The target was the type III pantothenate kinase from Ferrovum.

Target sequence: MWLYLDLGNSQLKWGLRQGGLWIQRGRLPLTHLDQLPMEWHTFPPLHAAHGVSVAHPDLRAQVESACQDLGLSPCWHSSKLSEGGVRNGYDHPAQLGPDRWMALQGAWHLQHQAALVVMAGTATTLDSLDEKGNFLGGMILPGLTLMRHSLHQGTAHLPAIEQEGTHTLQARSTQDAIQSGAWAATLGALKLARDALSQKGSRVPVFLGGGHHAELSPYLEGPLHVYPELVLEGLALLLEERSGANLTQ

Starting minibinder sequence: SEEEAAKKKAGDLFMKMFLDVKRKGDADGMFNLMLLYYEQHDDMDFTDEERDELLAAFAELFR

In silico complex, binder last:
């Protein structure tokens, strides 16, 4: 059984995996990482830990300490020029966040097709993958929460509970207009990127993950594949395929 | 309370990371801390001076 880690901008997400199946998954805000020993105290014996991190070294050290209590030293993976049949098209491949790299790996290993890979998290990323496995580049937007906060910065409490809020192009209050504007801007960017990647008469699939996926998924035409934890999926599929050891050893 | 102590501890950790990133001139690190702040600031306590310093540094990212 292996532990997979996604140490993101605002949350740690993890999964226990064995035999190609997720046994447990969880998450914890980065402000609560001192609770990891309690979250993990019921874990069965584990063989390895693998992860990606975009967090400050002090936060990564807290995760490493919690892994050490389980007898593990996590292997932190980075973006590469080429890996797992995916080529990294950034001018400087190391600039690509390892979380985005693993989301691309997830999409590629799930279908081996061209796809738009969308992670609607703390930031929203829109990454284009072609039918040959080339990452062509992408876009980064402020996430839905950040977009909404940016208009209320310093003057008013942003209502954090409006996730199921108004989704209309003709909102009749400032608060509803702000809620709807962030949603519409995000969908607009997604549809533009998808159309630019799609061929005539054929629409590339979207792989959609991240904590805000549910606010977007009802408004997207198929093919649509929702993987809230696509980063963990990518880590597992890449490393288990590469190793073969989890399947034969 | 335990809740108040936890928020102060989280705020103090955040300020430690912020000062480290600011001293290093790490723009990518500062952007990532801004994202963390706006997602989870309700779980962290800051003094008024600390909030002002954070907001000023975040604003510099867009100049």
């Amino acid at each position: 059984m292996w532990l997979y880690l996604d140490l993101g901008n605002s949350q740690l997400k993890w999964g226990l995996r064995q035999g190609g199946l997720w046994i447990q998954r969880g998450r914890l805000p980065l402000t609560h990482l001192d609770q990891l020993p309690m979250e993990w105290h019921t874990f069965p014996p584990l063989h390895a830990a693998h992860g990606v991190s975009v967090a400050h070294p002090d936060l990564r050290a807290q995760v490493e300490s919690a892994c050490q209590d389980l007898g593990l030293s996590p292997c932190w993976h980075s973006s590469k020029l080429s890996e797992g049949g995916v080529r990294n098209g950034y001018d400087h491949p190391a600039q690509l966040g390892p979380d985005r790299w693993m989301a691309l790996q997830g999409a590629w290993h799930l279908q081996h097709q061209a796809a738009l890979v969308v992670m609607a998290g703390t930031a929203t990323t829109l990454d284009s993958l072609d039918e040959k496995g080339n990452f062509l580049g992408g876009m980064i937007l402020p996430g839905l929460t950040l977009m909404r906060h940016s208009l209320h910065q310093g003057t008013a409490h942003l209502p954090a509970i409006e996730q199921e809020g108004t989704h209309t192009l003709q909102a009749r209050s400032t608060q509803d207009a702000i809620q709807s504007g962030a949603w519409a801007a995000t969908l607009g960017a997604l549809k533009l990127a998808r159309d630019a990647l799609s061929q005539k008469g054929s629409r590339v699939p979207v792989f959609l993950g991240g904590g805000h996926h549910a606010e977007l998924s009802p408004y997207l035409e198929g093919p649509l594949h929702v993987y809230p934890e696509l980063v963990l999926e990518g880590l597992a599929l890449l490393l288990e395929e590469r190793s073969g050891a989890n399947l034969t050893q | 309370s335990e809740e108040e102590a936890a928020k102060k501890k989280a705020g103090d950790l955040f300020m430690k990371m912020f000062l480290d990133v600011k001293r290093k001139g790490d723009a990518d690190g500062m952007f990532n801390l801004m994202l963390l702040y706006y997602e989870q600031h309700d779980d962290m306590d800051f003094t008024d001076e600390e909030r002002d310093e954070l907001l000023a540094a975040f604003a510099e990212l867009f100049r």

All the structures and binding effects here were computed, not measured, so experiments might tell a different story.

## Lysine 9 and leucine 36

The first mutant combined K9R and L36Y, and its predicted affinity stayed about the same. Lys9, on the binder's first helix, had formed a salt bridge with the target's Asp34. Arginine kept the charge but found no steady partner. On the second helix, Leu36 had rested against the target's Ser10 and Leu30, whereas the larger tyrosine reached Leu30, Thr31 and Leu59. Nearby, the binder's Gln40 lost part of its hold on the target. Gains and losses may have cancelled, and the starting design was kept.

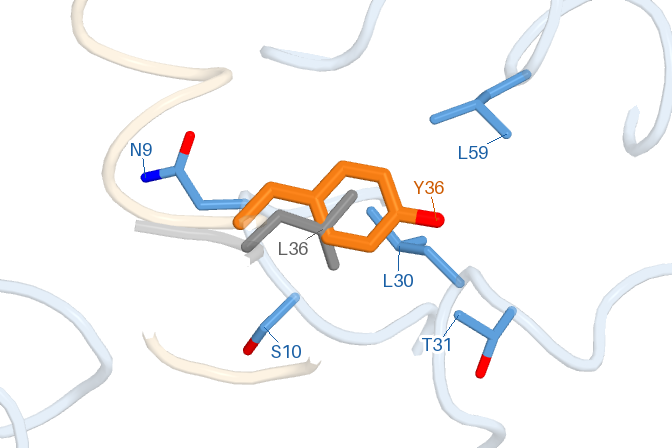
The L36Y substitution, with the old side chain in gray, the new one in orange and target residues, including Ser10, Leu30, Thr31 and Leu59, in blue. The close-ups each come from a single predicted structure, whose polar contacts are dashed; the text follows the consensus of the predictions, so the two can differ.

## Glutamate 39 and aspartate 43

With E39I and D43G, predicted affinity fell. In the binder's second helix, Glu39 had lain against the target's Ser10, and Asp43 against its His32. The mutant could not be placed reliably on the target, leaving no new contacts to inspect. Isoleucine may have suited a polar neighbor poorly, or glycine may have loosened the helix. Neither substitution was kept.

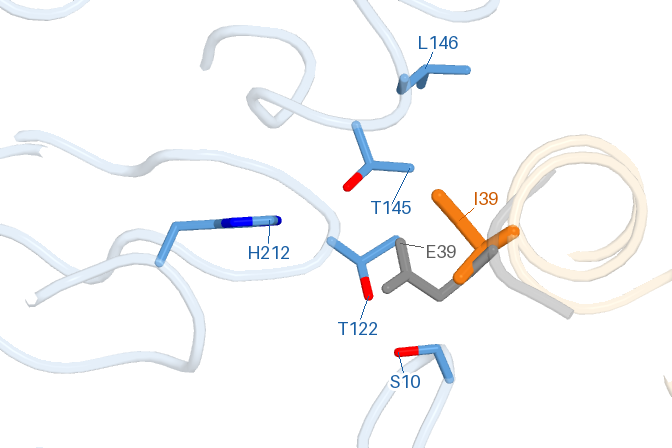
The E39I substitution beside the target's Ser10, Thr122, Thr145, Leu146 and His212.

## Aspartate 20

Next came D20T, which was expected to be a much weaker binder. Asp20, in the binder's first helix, had made a hydrogen bond to the target's His56, and with threonine the binding arrangement became uncertain. Threonine can hydrogen bond too, but it is uncharged and reaches less far, so it probably could not stand in for the carboxylate. Asp20 stayed.

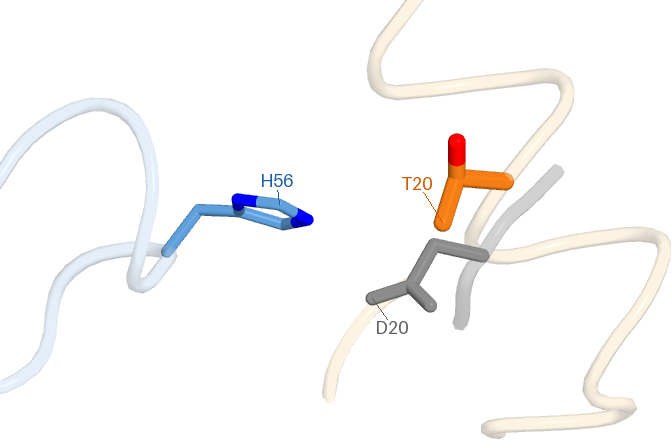
The D20T substitution next to the target's His56.

## Aspartate 20 and leucine 55

Pairing D20M with L55A also sent predicted affinity down sharply. Methionine offered no comparable hydrogen-bonding group for the target's His56, while Leu55, on the binder's third helix, had had no steady target contact to lose. No dependable complex emerged. Given the threonine result, losing Asp20 was the likelier cause, although alanine could also have disturbed the binder's fold. Both were dropped.

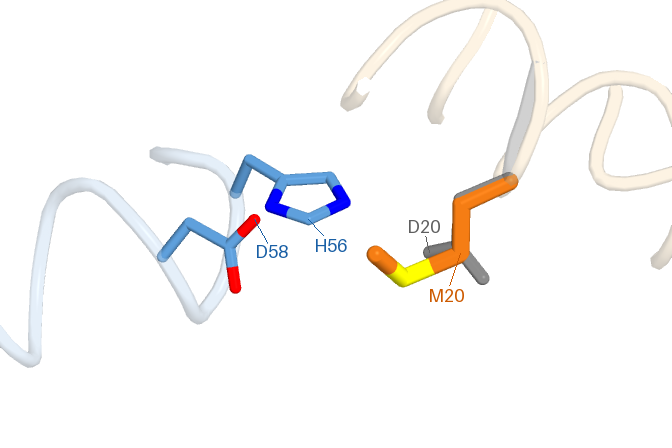
The D20M substitution near the target's His56 and Asp58, with the mutant overlaid on the earlier design's pose.

## Methionine 17

The M17K mutant was expected to bind far more weakly. Met17, on the binder's first helix, had nestled against the target's His56, Asp58 and Leu59. You might have thought a lysine would welcome that aspartate, yet the mutant had no convincing placement. The site probably needed a nonpolar side chain, since burying a charge against leucine is costly. Methionine remained.

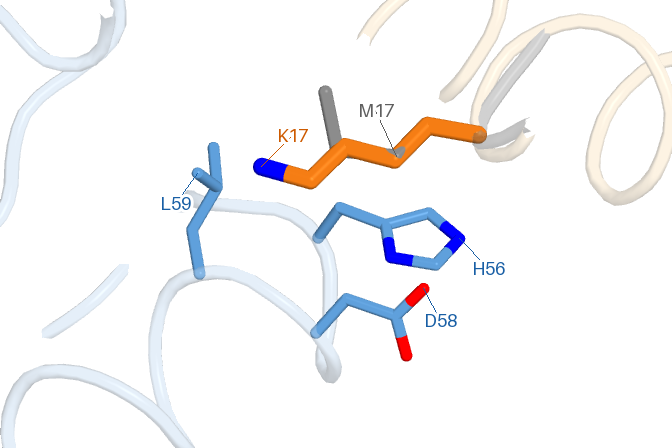
The M17K substitution among the target's His56, Asp58 and Leu59, with the mutant overlaid on the earlier design's pose.

## Glycine 29 and tyrosine 38

Predicted affinity fell when G29E and Y38F were made together. Both positions lay in the binder's second helix. Gly29 had no lasting contact with the target, while Tyr38 leaned on the target's Leu146 and shared a backbone hydrogen bond with its His149. This mutant added a charged side chain and removed a hydroxyl, but its pose was too uncertain to show which mattered. It was set aside.

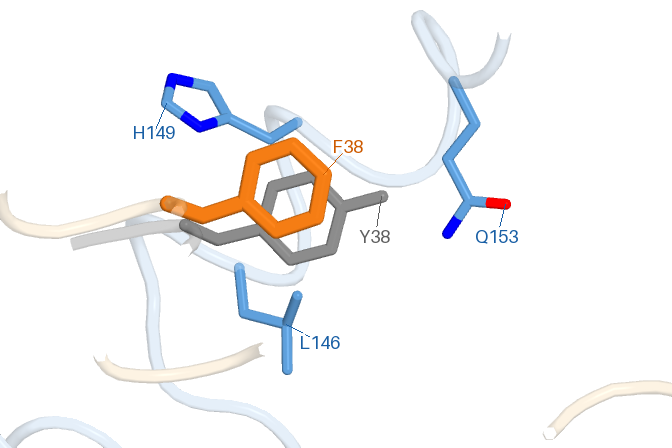
The Y38F substitution near the target's Leu146, His149 and Gln153.

## Lysine 16

K16R left predicted affinity essentially unchanged. Lys16, on the binder's first helix, had formed a salt bridge with the target's Asp58, and arginine made no steady contact in its place. The binder's Gln40 also stopped leaning on the target's Ser10. That these losses cost so little suggested the salt bridge was a minor contributor, as ion pairs exposed to water often are. The starting design was still the best design so far.

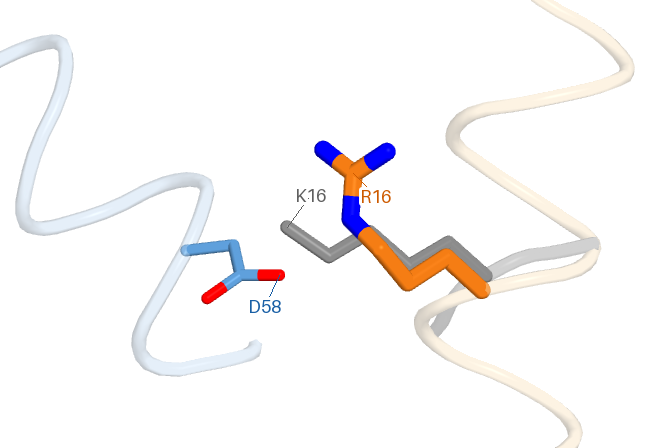
The K16R substitution beside the target's Asp58.

## Lysine 9 and leucine 55

The mutant carrying K9I and L55F was expected to be a weaker binder. Isoleucine could not form the salt bridge to the target's Asp34, and phenylalanine added bulk at a third-helix position with no steady target contact. The first mutant had lost that same bridge with little net effect, so its loss alone seemed an incomplete explanation. With no trustworthy pose, the cause stayed open, and neither substitution went forward.

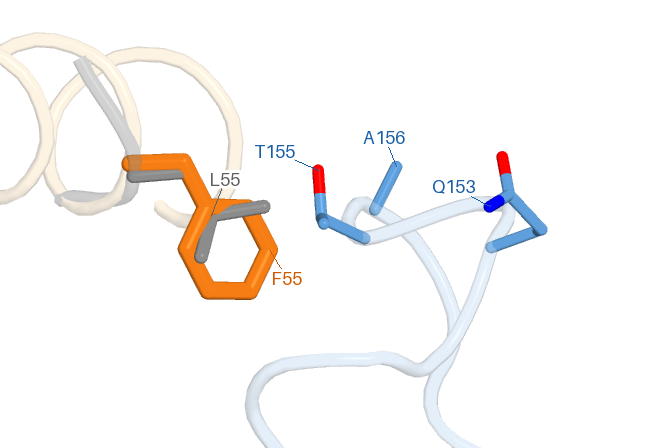
The L55F substitution near the target's Gln153, Thr155 and Ala156.

## Aspartate 43

With D43Y, predicted affinity held about level. Asp43 had touched only the target's His32, whereas the tyrosine ring spread across Pro29, Thr31 and His32. The binder's Glu39 also picked up the target's Thr122. However, the binder's Gln40 gave up its hydrogen bonds to the target's Thr31, so extra packing seemed to have been traded for polar contacts. Aspartate was retained.

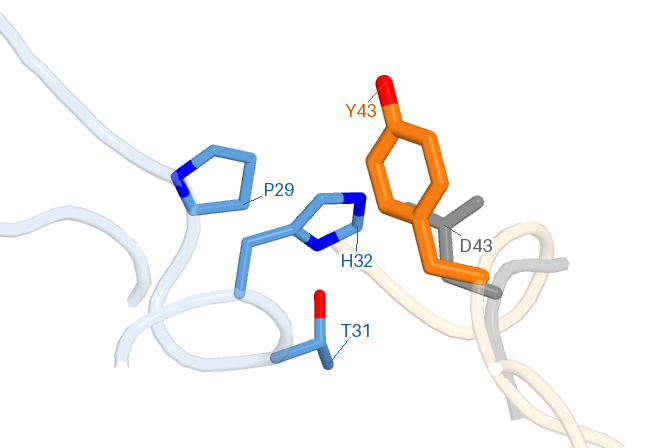
The D43Y substitution against the target's Pro29, Thr31 and His32.

## Leucine 55

L55I made no appreciable difference to predicted affinity. Leucine had made no steady contact with the target, and isoleucine merely grazed its Thr155. Exchanging similar nonpolar side chains at the fringe of the interface presumably changed little, and the starting design stood.

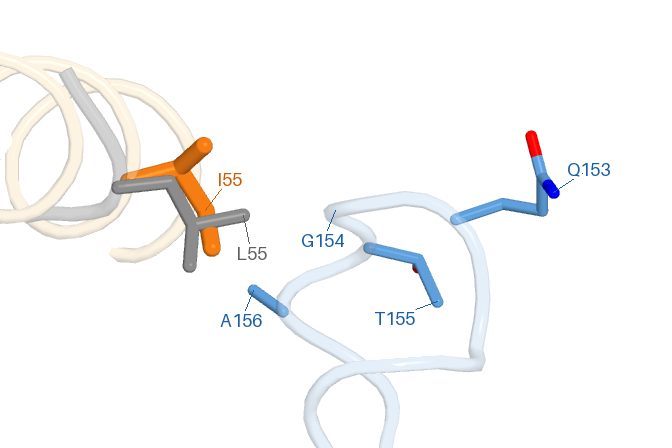
The L55I substitution near the target's Gln153, Gly154, Thr155 and Ala156.

## Leucine 36 and tyrosine 38

When L36M was combined with Y38F, predicted affinity rose. Leu36 had touched the target's Ser10 and Leu30, while the flexible methionine lay against Leu30 and Leu59, a more uniformly nonpolar setting. Phe38 kept the packing on the target's Leu146 but lost the hydrogen bond to its His149. Elsewhere, the binder's Asn32 settled against the target's Asn9, and the binder's Lys9 lost its salt bridge.

A better hydrophobic fit was a plausible reason, though neither substitution was tested alone. Since Y38F was tolerated here, G29E became the stronger suspect in the earlier pairing. This mutant became the best design so far, carrying both substitutions forward.

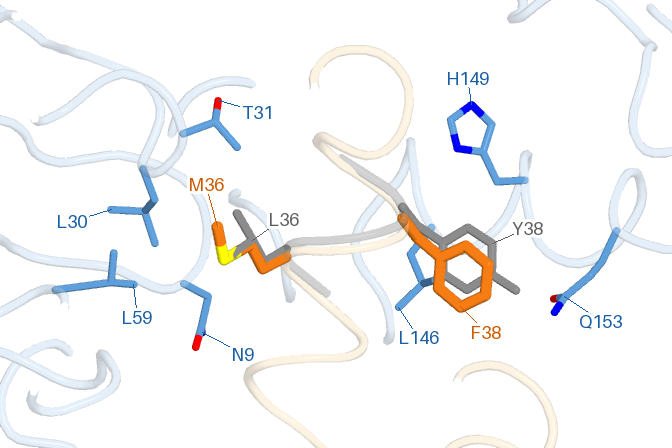
The L36M and Y38F substitutions with target residues including Leu30, Leu59, Leu146 and His149.

## Glutamine 40

On that background, Q40N was expected to be a stronger binder. Gln40, in the binder's second helix, had hydrogen bonded to the backbone of the target's Ser10 and Thr31, and had pressed against those residues and Pro29. Asparagine kept the bond to Ser10 and the packing on Ser10 and Thr31, but gave up the rest. The contacts alone therefore did not explain the gain. Perhaps the shorter amide fitted against these loops with less strain. Asn40 joined the best design so far.

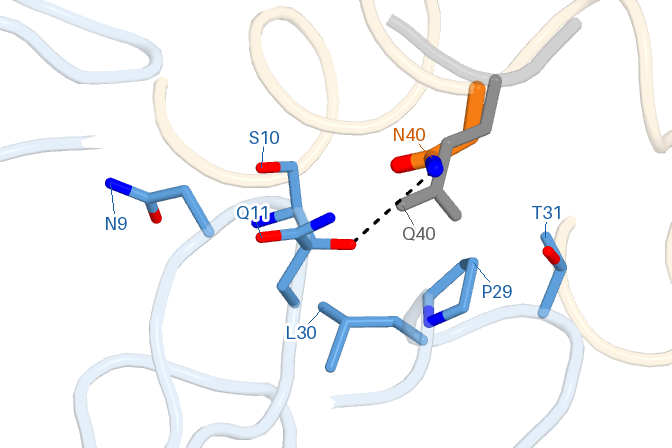
The Q40N substitution among target residues including Ser10, Pro29, Leu30 and Thr31.

## Asparagine 32

Adding N32R raised predicted affinity. Asn32, also in the binder's second helix, had touched the target's Asn9 and hydrogen bonded to the backbone of its Val54. Arginine reversed those roles, hydrogen bonding to Asn9 and packing against Val54. Its long nonpolar stem and broad polar tip plausibly gave each neighbor a suitable partner. Arg32 was carried forward.

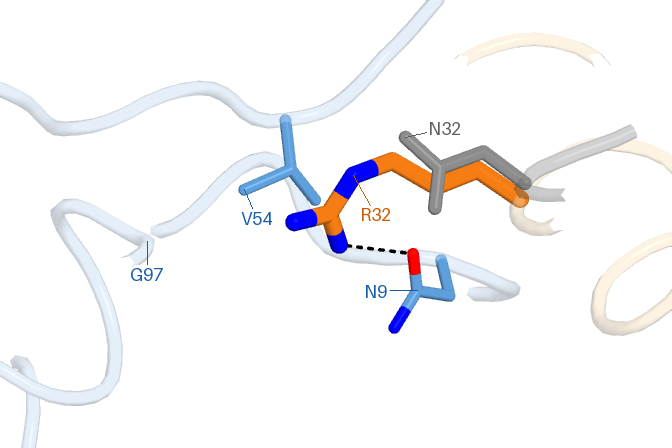
The N32R substitution with the target's Asn9, Val54 and Gly97.

## Arginine 32 and leucine 35

R32K together with L35F produced a large fall in predicted affinity. Lysine still lay against the target's Val54, but it bonded to that residue's backbone instead of to Asn9. Leu35, a helical turn along the binder, had rested on the target's Asn9 and Thr122, and phenylalanine added Leu146. The binder's Asn40 shifted its packing from the target's Ser10 to Thr31.

Losing the bond to Asn9 may have hurt, or the ring may have crowded the interface, but the contacts did not readily account for so large a drop. Arg32 and Leu35 were kept.

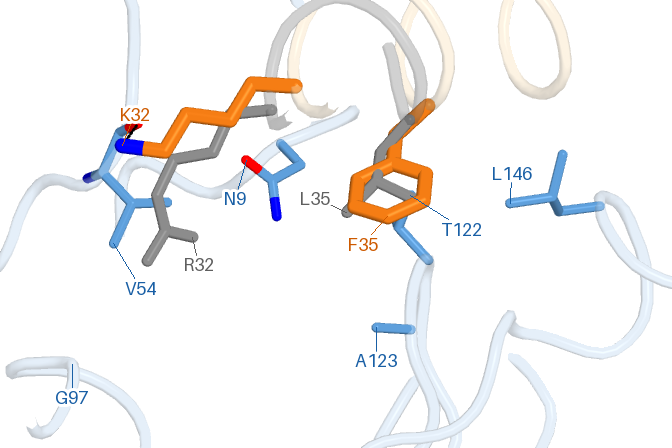
The R32K and L35F substitutions with target residues including Asn9, Val54, Thr122 and Leu146.

## Histidine 41

The H41A mutant was expected to bind about as well as the best design so far. His41, in the binder's second helix, had only brushed the target's His149, and alanine made no steady contact, while the binder's Asn40 gained packing on the target's Thr31. The histidine apparently contributed little, but removing it brought no advantage, so it stayed.

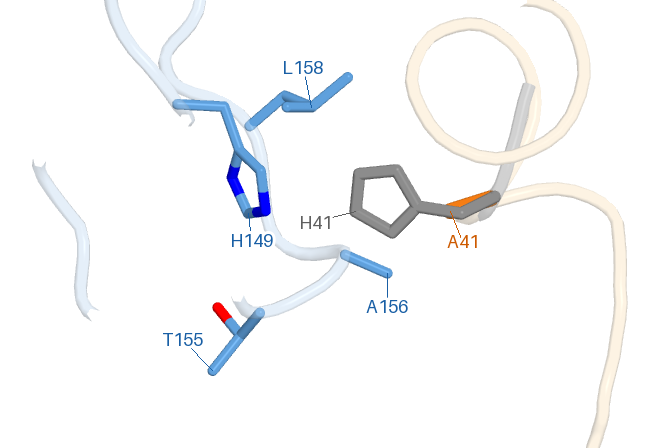
The H41A substitution near the target's His149, Thr155, Ala156 and Leu158.

## The design and its target

The best design overall carried N32R, L36M, Y38F and Q40N. It was expected to be a far stronger binder than the starting design, and its interface was predicted with confidence.

Final sequence: SEEEAAKKKAGDLFMKMFLDVKRKGDADGMFRLMLMYFENHDDMDFTDEERDELLAAFAELFR

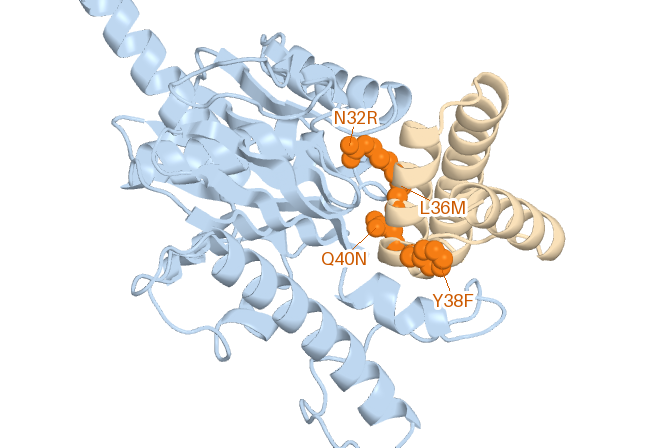
The whole final complex, with the target in pale blue, the binder in pale orange and side chains that differ from the start as orange spheres.

So what did this target want? On the binder's first helix, the predictions favored a nonpolar Met17 against the target's His56, Asp58 and Leu59, with the carboxylate of Asp20 bonding to His56. On the second, they favored Arg32 between the target's Asn9 and Val54, and the short amide of Asn40 at the backbone of its Ser10. They also favored nonpolar side chains in between, with Leu35 on the target's Asn9 and Thr122, Met36 on its Leu30 and Phe38 on its Leu146, although these were never tested singly. The binder's salt bridges from Lys9 and Lys16, and its His41, appeared to matter less.

The clearest things to avoid in the binder were lysine at position 17 and giving up Asp20. The pairing of Lys32 with Phe35 was also strongly disfavored, and the E39I and D43G, G29E and Y38F, and K9I and L55F pairs were plainly so. Throughout, the predictions favored side chains that suited their neighbors, and simply touching more of the target was no guarantee of a gain.